# An antibody Fv against UPF0102 protein SAMN02745196_00321

The starting design is an antibody Fv that sits across a helix and the adjoining loop of UPF0102 protein SAMN02745196_00321. All complexes here are computer models, and all outcomes are predictions drawn from them, not measurements.

Target sequence: MKCFNKSIGSYGEDLAENYLRNLGYIILDKNFRCNLGEIDLVCKYKDIICFIEVKSRFSNNFGYPCESIGIAKQNQLIRLSKYYITKFNLRNFNCRFDALEVSFDMNYSTPIINFIQDAFRLY

Starting design: VH: EVQLLQSGAELVRPGALVKLSCKASGFSILDYLMHWVKQRPEQGLEWFGWINSELDDIIYDPKFQGKASITADTSSNTAYLQLSSLTSEDTAVYYCAGLPVIGKISIYWGQGTSVTVSS VL: DVLMTQTPLSLPVSLGDQASISCRSSQSLVNKVGNSLLEWYLQKPGQSPKLLIYKASNRYSGVPDRFSGSGSGTDFTLKISRVEAEDLGVYYCFQDLHDPYTFGGGTKLEIK

In silico complex, binder last:
């Protein structure tokens, strides 16, 4: 099993990829980095390019709401999305900004995924 | 109404400098790639480059680097093309065009600016 | 630079004819998501270019359905099923995947 060499954050991102593929998303990039910052996952779903922030958590407390993406990170993702779309010439696509939380509980074998589509708007 | 309005015709001497403007109405140039295209008399179209003014990102055709300078002023919603060291090879119509960065394709062209370089 | 080769350079037609214009690129125009970034423009005398087709085969808003684009990768075709007088002018293919972006040399559609 190849996960022996991965950090917990990297493992959470792998789980996120598999979850999204099962929903019909096409993974375009992971851990995309440029001078403006980093995007955890970039996916295509139909005519939409999705920029997804992935958060991994360990929690013994169930029921906590998924945290919203802070204003600073929102602004960074907006600029990154325009950079990404321009760099890869993704003509005639709308974009969406999503949050995906992977919650690990050491008392349970299966992580819980909370996928929030359209977590914030460009305008 | 959405439009790109370019500056008027220029008659200039060799070696001079000219700055052409392209003012957008009905949209913000912050949301668009602003392109410049050259067309010499009775010849084809030649792309110069684009500016993404939100990211301060500019791409040139290397053949025109040093000849052309593309800028934008977001407060006036205007893109600019500056041409330096003009020669007869710079006699052409210069077009600006706007293409949205995100969303459904919609392209807007300016009417073109004629530049004539004569001694 | 990506070389865009259009054929023919001149295409004389009668009104009502079918017209076919070819464009070949020296490199693949397929982007990260599988779209071919090939556009077709029409320029009439004294006017700015007008977009007809984007992504090789998609008609731009307001373009009549007698225009169709086909092809992918490196070989592309614009067809006009029945030429009308308003279709006369110079047609350009254009690629906007590889820097610098490049136009084809143009095809003049004119009356015989």
């Amino acid at each position: 099993m190849k996960c022996f060499n991965k950090s917990i954050g990297s493992y959470g991102e792998d789980l996120a990829e598999n979850y999204l593929r099962n929903l019909g998303y096409i993974i375009l990039d992971k851990n995309f980095r440029c001078n403006l910052g980093e995007i955890d996952l970039v996916c295509k779903y139909k005519d939409i390019i999705c920029f997804i922030e992935v958060k991994s958590r360990f929690s013994n407390n169930f029921g906590y709401p998924c945290e919203s993406i802070g204003i600073a990170k929102q602004n960074q993702l907006i600029r990154l999305s325009k950079y990404y779309i321009t760099k890869f010439n993704l003509r005639n696509f709308n974009c969406r900004f999503d949050a995906l939380e992977v919650s690990f509980d050491m008392n349970y074998s299966t992580p819980i995924i909370n996928f929030i589509q359209d977590a914030f708007r460009l305008y | 109404e959405v439009q790109l309005l370019q500056s008027g015709a220029e008659l200039v001497r060799p070696g001079a400098l000219v700055k052409l403007s392209c003012k957008a109405s009905g949209f913000s140039i912050l949301d668009y790639l602003m392109h410049w295209v050259k067309q010499r008399p009775e010849q084809g179209l030649e792309w110069f480059g684009w500016i993404n003014s939100e990211l301060d990102d500019i791409i040139y055709d290397p053949k025109f680097q040093g000849k052309a300078s593309i800028t934008a002023d977001t407060s006036s919603n205007t893109a600019y093309l500056q041409l330096s060291s003009l020669t007869s090879e710079d006699t052409a119509v210069y077009y600006c065009a706007g293409l949205p960065v995100i969303g459904k394709i919609s392209i807007y062209w300016g009417q073109g600016t004629s530049v004539t370089v004569s001694s | 630079d990506v070389l865009m080769t259009q054929t023919p350079l001149s295409l004389p037609v009668s009104l009502g004819d079918q017209a076919s214009i070819s464009c070949r690129s020296s490199q693949s125009l397929v982007n990260k998501v599988g779209n071919s970034l090939l556009e077709w423009y029409l320029q009439k005398p004294g006017q700015s270019p007008k977009l007809l087709i984007y992504k090789a085969s998609n008609r731009y808003s307001g373009v009549p359905d007698r225009f169709s684009g086909s092809g992918s990768g490196t070989d592309f075709t614009l067809k006009i099923s029945r030429v009308e007088a308003e279709d006369l002018g110079v047609y350009y293919c254009f690629q906007d995947l590889h820097d610098p972006y490049t136009f084809g040399g143009g095809t003049k559609l004119e009356i015989k």

Binder residues are marked HC (heavy chain) or LC (light chain) and numbered sequentially along each chain. Unmarked residues are the target's.

On the helix, HC D31 and HC E54 form salt bridges with K82, while HC L33 and HC W50 cover T86. HC G103 pairs its backbone with F93. The light chain surrounds loop residues N89 and R91, and LC V33 rests against L28, K44, L90 and F93. Each mutant is built on the running best and compared with it, beginning with this design.

## HC L33T, HC V101M, HC I102V

Predicted binding is weaker. HC T33 in CDR-H1 scarcely reaches T86, which the leucine covered. In CDR-H3, HC M101 still lies against K82, and HC V102 trades N94 for L122. Reduced cover over T86 may contribute.

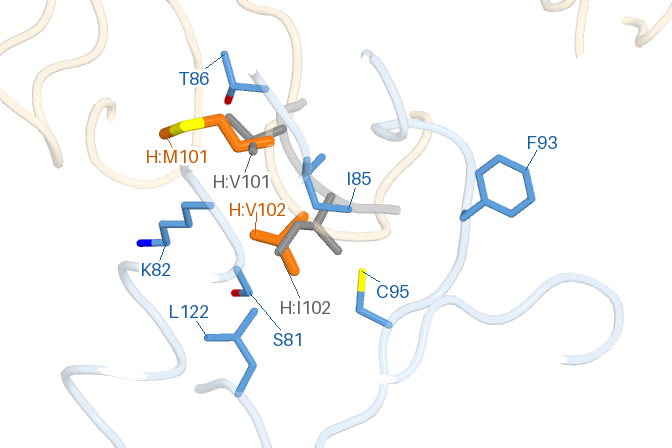
HC I102V and HC V101M near K82, I85 and C95, with old side chains gray, new ones orange and target residues blue. Throughout, dashed lines are the polar contacts of just the one model drawn; the description keeps to bonds found in a majority of the models.

## HC L55F, LC K32I, LC D96G

This mutant is far inferior by the score. It has no reliable pose, so only the old contacts offer clues. HC L55 lay against L36, R79 and Y83, where a ring may fit badly, and the light-chain mutations remove the charges that paired with D29 and R91.

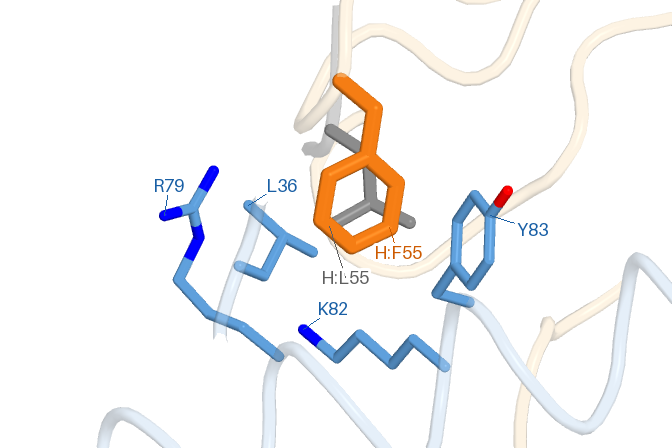
HC L55F beside L36, R79 and Y83.

## HC L55I, HC P100K, LC D96G

These mutations are expected to help, and all enter the running best. HC I55 in CDR-H2 keeps the leucine's partners, while HC K100 makes no lasting contact. LC G96 in CDR-L3 gives up the R91 salt bridge but hydrogen-bonds to N89 and R91 through its backbone. Elsewhere, HC N52 gains a bond to T86. LC D96G alone therefore seems unlikely to explain the previous outcome.

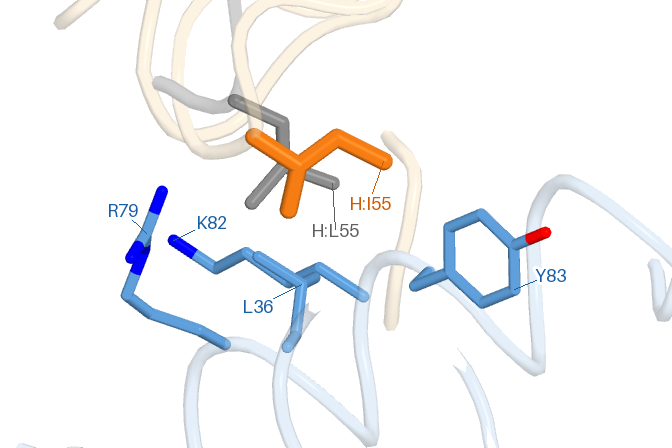
HC L55I beside L36, R79 and Y83.

## HC L30K, HC D56E

Predicted binding is about the same, and neither mutation is kept. HC K30 loses the backbone hydrogen bond that HC L30 made to K82. Position HC 56 goes from brushing R79 to no persistent contact. Both side chains appear peripheral.

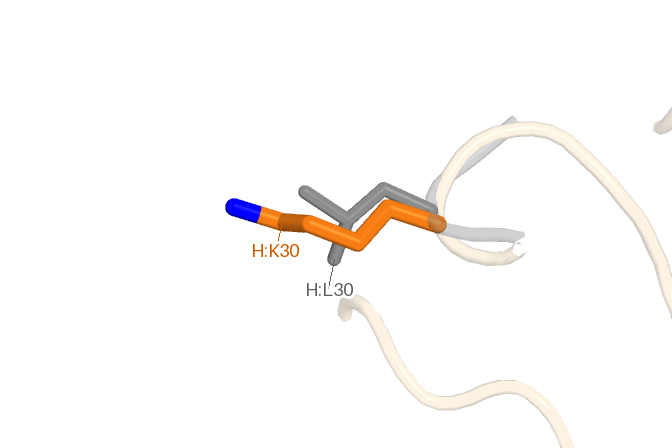
HC L30K, with no target residue near enough to draw.

## HC D31L, HC V101Q, LC L37Y

The result is a much poorer predicted binder. HC L31 cannot keep the K82 salt bridge. HC Q101 exchanges packing on K82 and I85 for hydrogen bonds to T86 and N92, and LC Y37 bonds to the backbone of N89 and R91. The new polar contacts apparently do not repay the lost hold on the helix.

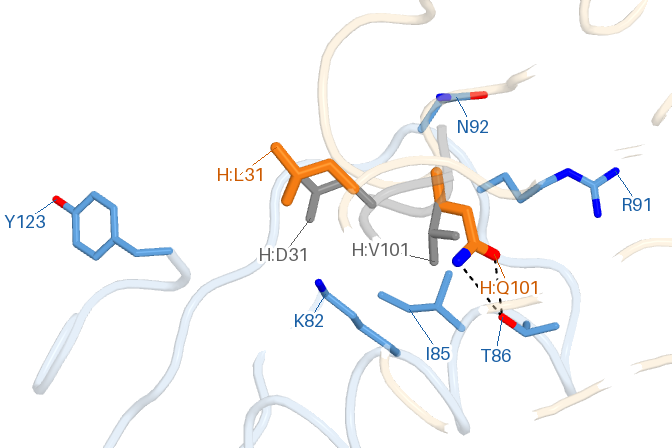
HC V101Q and HC D31L near K82, T86 and N92.

## HC D31I, LC K32M, LC V33Y, LC L97S

Together these are expected to hurt badly, and no dependable pose emerges. The salt bridges from HC D31 to K82 and from LC K32 to D29 both become impossible, a plausible cause. Tyrosine may also crowd the LC V33 site, and serine offers less surface to N89 than LC L97 did.

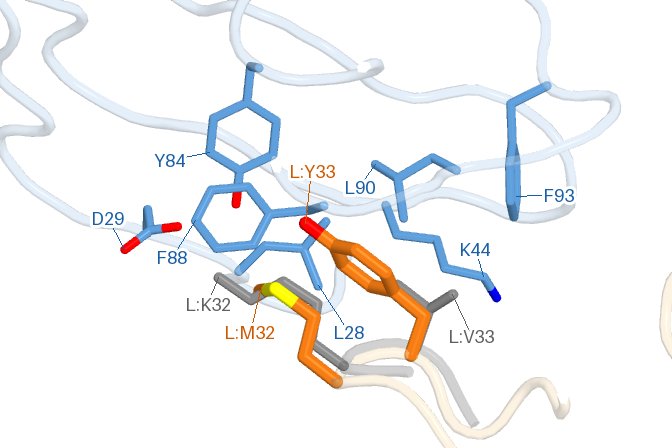
LC V33Y and LC K32M, overlaid on the earlier pose, near L28, D29 and F93.

## HC I102V, HC I105T, LC G96Q

The mutant is inferior by the score. The shorter HC V102 keeps C95 and L122 but loses S81, K82 and I85. HC T105 hydrogen-bonds to N92 where isoleucine packed, and LC Q96 reaches R91 with its side chain. Both mutants with HC V102 fall behind, hinting that isoleucine's extra carbon is useful.

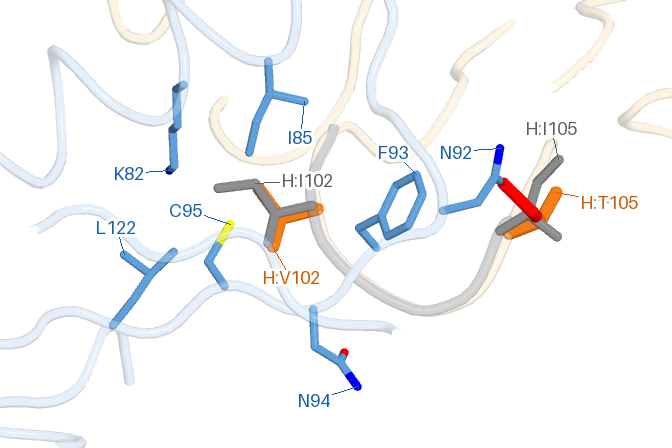
HC I102V and HC I105T near I85, N92 and C95.

## LC V33F, LC K55L

Here predicted binding is weaker. Although larger than valine, LC F33 retains only L28 and L90, losing K44 and F93. In CDR-L2, LC L55 cannot supply the lysine's hydrogen bond to the R91 backbone. Either loss could be responsible.

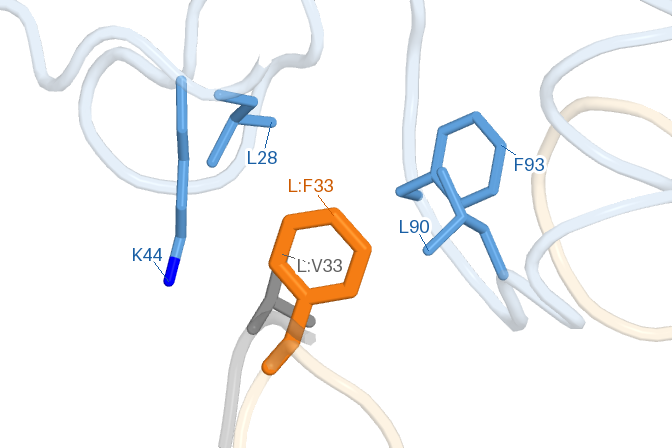
LC V33F among L28, K44, L90 and F93.

## HC E54R, LC L37D

This is a far poorer predicted binder, with no trustworthy pose. HC E54 paired with both R79 and K82, so arginine there probably turns attraction into repulsion. LC D37 also puts a charge where leucine lay against N89 and R91.

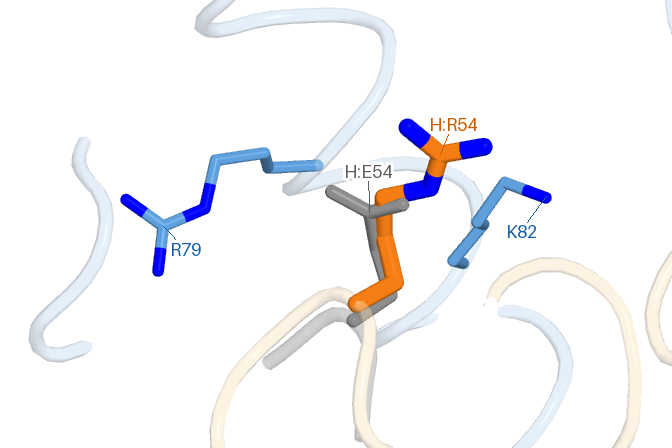
HC E54R beside R79 and K82.

## HC V101I, HC K104P

The pair is superior by the score and joins the running best. HC I101 meets K82 and I85 as valine did, with more nonpolar surface. HC P104, like the lysine, only skims the target. Proline may stiffen CDR-H3 and removes a positive charge near a basic surface, but the contacts show no clear cause.

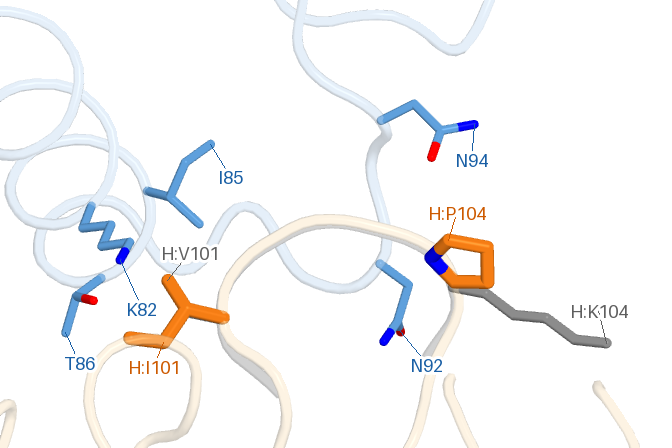
HC V101I and HC K104P near K82, I85 and N94.

## HC D31E, HC L33R, HC P104Q, LC Y54M

Predicted binding is much weaker. HC E31 keeps its charge yet loses K82, suggesting that geometry matters too. HC R33 still covers T86 but brings a like charge close to R91. HC Q104 remains marginal, and LC M54 in the framework loses the tyrosine's packing on N92.

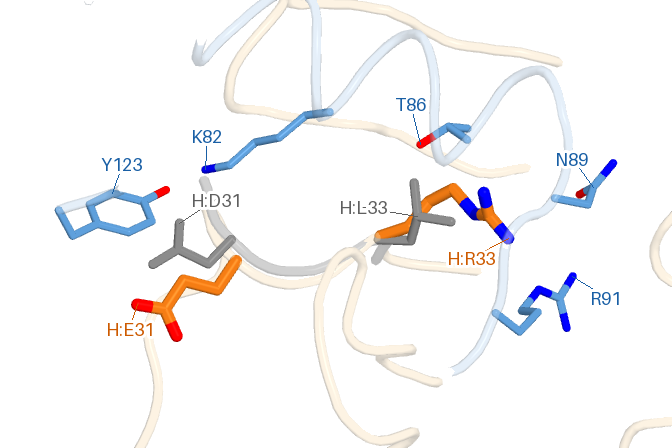
HC L33R and HC D31E near K82, T86 and R91.

## HC N52W, LC N31R, LC N35V, LC G96P

By the score, this mutant is far inferior, and it binds in a different modeled pose. HC W52 leaves T86 for L36, R79 and Y83. LC R31 abandons the N89 backbone and pairs with E38. LC V35 and LC P96 make no lasting contact, whereas their predecessors brushed F93 and bonded to R91. The shift obscures individual effects.

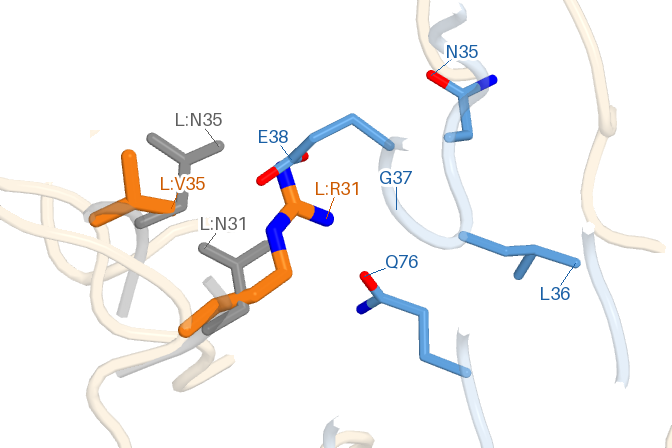
LC N31R and LC N35V near G37 and E38, with the old binder overlaid on the new pose.

## HC I101T, HC I102P, LC L37G

The expected effect is to hurt considerably. HC T101 only grazes K82 and I85, and LC G37 gives up the leucine's packing on N89 and R91. HC P102 keeps most of its neighbors but may distort the loop. Lost nonpolar contact on both chains is a likely explanation.

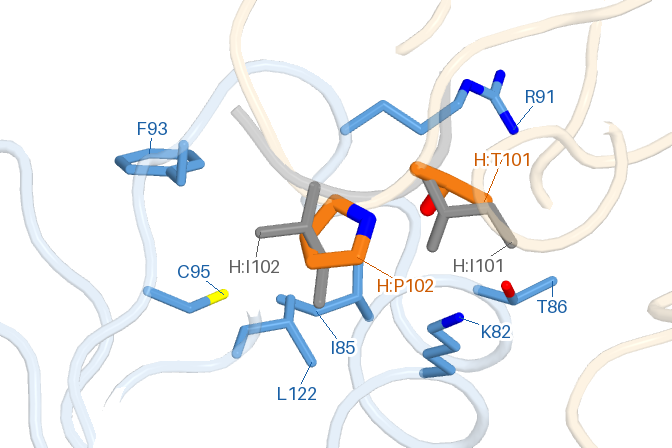
HC I102P and HC I101T near K82, I85 and C95.

## HC E54D, LC K32P, LC V33A, LC G96D

Predicted binding is far weaker. HC D54 keeps its salt bridges to R79 and K82, and LC D96 restores one to R91. In CDR-L1, however, LC P32 loses D29 and its packing on F88, while LC A33 no longer reaches L28 or L90. The damage probably lies mainly there.

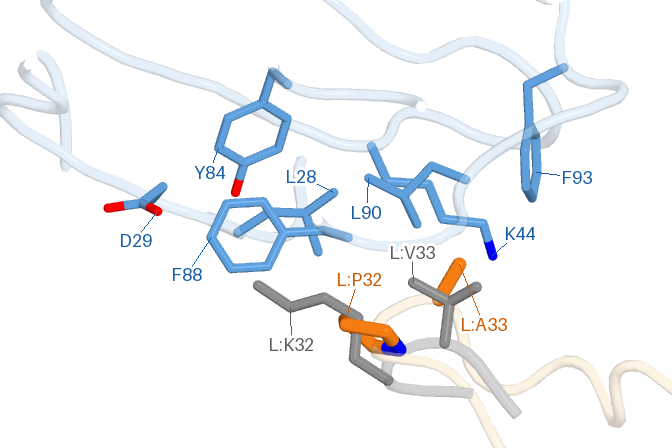
LC V33A and LC K32P near L28, D29, F88 and L90.

## HC N52L, HC L99M, HC I105A, LC L97Q

This mutant is a better predicted binder and becomes the running best. HC L52 replaces a hydrogen bond to T86 with packing on K82 and T86. LC Q97 adds a side-chain hydrogen bond to N89, amide to amide. These gains may outweigh the withdrawal of HC M99 from R91 and HC A105 from N92, though no mutation is tested alone.

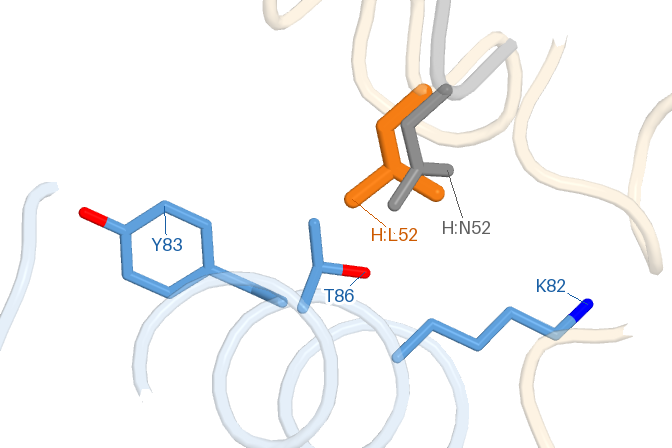
HC N52L beside K82, Y83 and T86.

## LC N31L, LC V33W, LC G96D, LC Q97N

The combination is markedly inferior by the score. LC L31 cannot bond to the N89 backbone, and the shorter LC N97 loses its side-chain bond to N89. LC D96 swaps a backbone bond to R91 for a salt bridge. LC W33 keeps the valine's partners, but its bulk may displace neighboring LC K32, which loses D29, Y84 and F88.

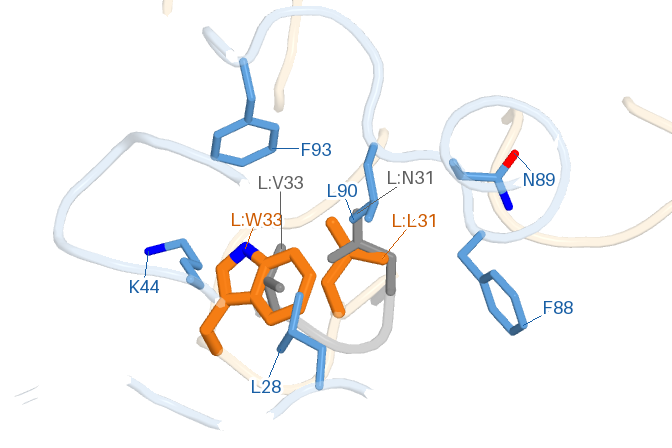
LC V33W and LC N31L near L28, N89 and F93.

## HC G103D, LC K32T

These mutations are expected to hurt. HC D103 preserves the backbone pairing with F93 and adds a bond to the C95 backbone. LC T32 loses the D29 salt bridge and the Y84 hydrogen bond and hardly reaches F88, making it the likelier cause.

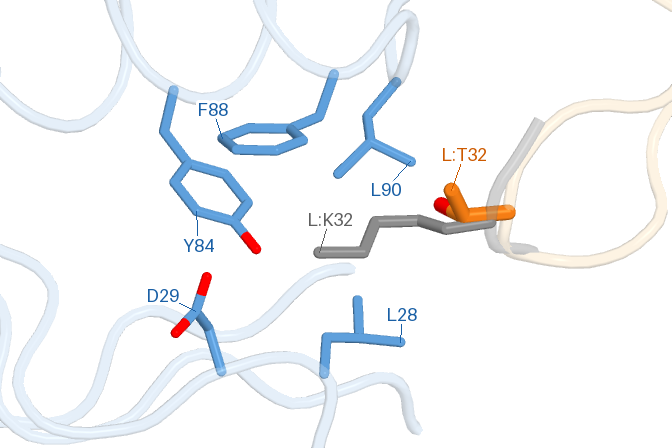
LC K32T near D29, Y84 and F88.

## The overall best design

The best design carries HC N52L, L55I, L99M, P100K, V101I, K104P and I105A, plus LC D96G and L97Q. Its predicted binding is far stronger than the starting design's, and its interface is modeled with confidence.

Final design: VH: EVQLLQSGAELVRPGALVKLSCKASGFSILDYLMHWVKQRPEQGLEWFGWILSEIDDIIYDPKFQGKASITADTSSNTAYLQLSSLTSEDTAVYYCAGMKIIGPASIYWGQGTSVTVSS VL: DVLMTQTPLSLPVSLGDQASISCRSSQSLVNKVGNSLLEWYLQKPGQSPKLLIYKASNRYSGVPDRFSGSGSGTDFTLKISRVEAEDLGVYYCFQGQHDPYTFGGGTKLEIK

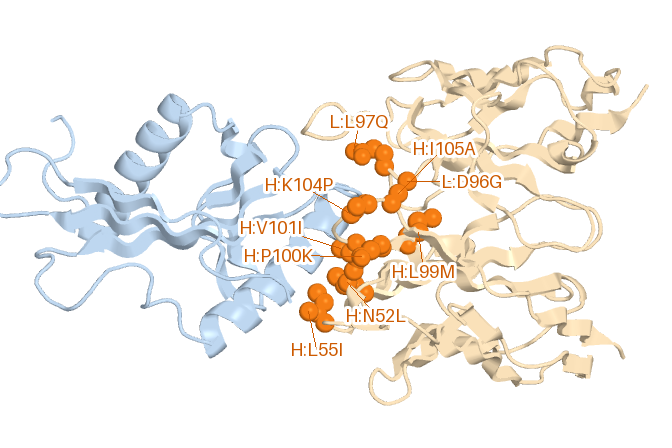
The whole final complex, with the target pale blue, the binder pale orange and side chains that differ from the start as orange spheres.

## What this target wants

On the helix, the predictions favor acidic residues around K82, namely HC D31 and HC E54, together with medium-sized aliphatic side chains: leucine at HC 33 and 52, and isoleucine at HC 55, 101 and 102. These cover T86, Y83, I85, the stem of K82 and nearby C95.

Along the loop, they favor hydrogen bonds: LC N31, Q97 and Y101 to N89, LC K55 and G96 to R91, and the HC G103 backbone to F93. A salt bridge from LC 96 to R91 appears dispensable. Beside the strands, LC K32 supplies the charge and reach for D29 and F88, and a compact valine suits LC 33.

The predictions disfavor replacing LC K32, enlarging or shrinking LC V33, trimming the nonpolar residues on the helix, and placing arginine at HC 33 or 54. Because every mutant combines mutations, these preferences remain inferences.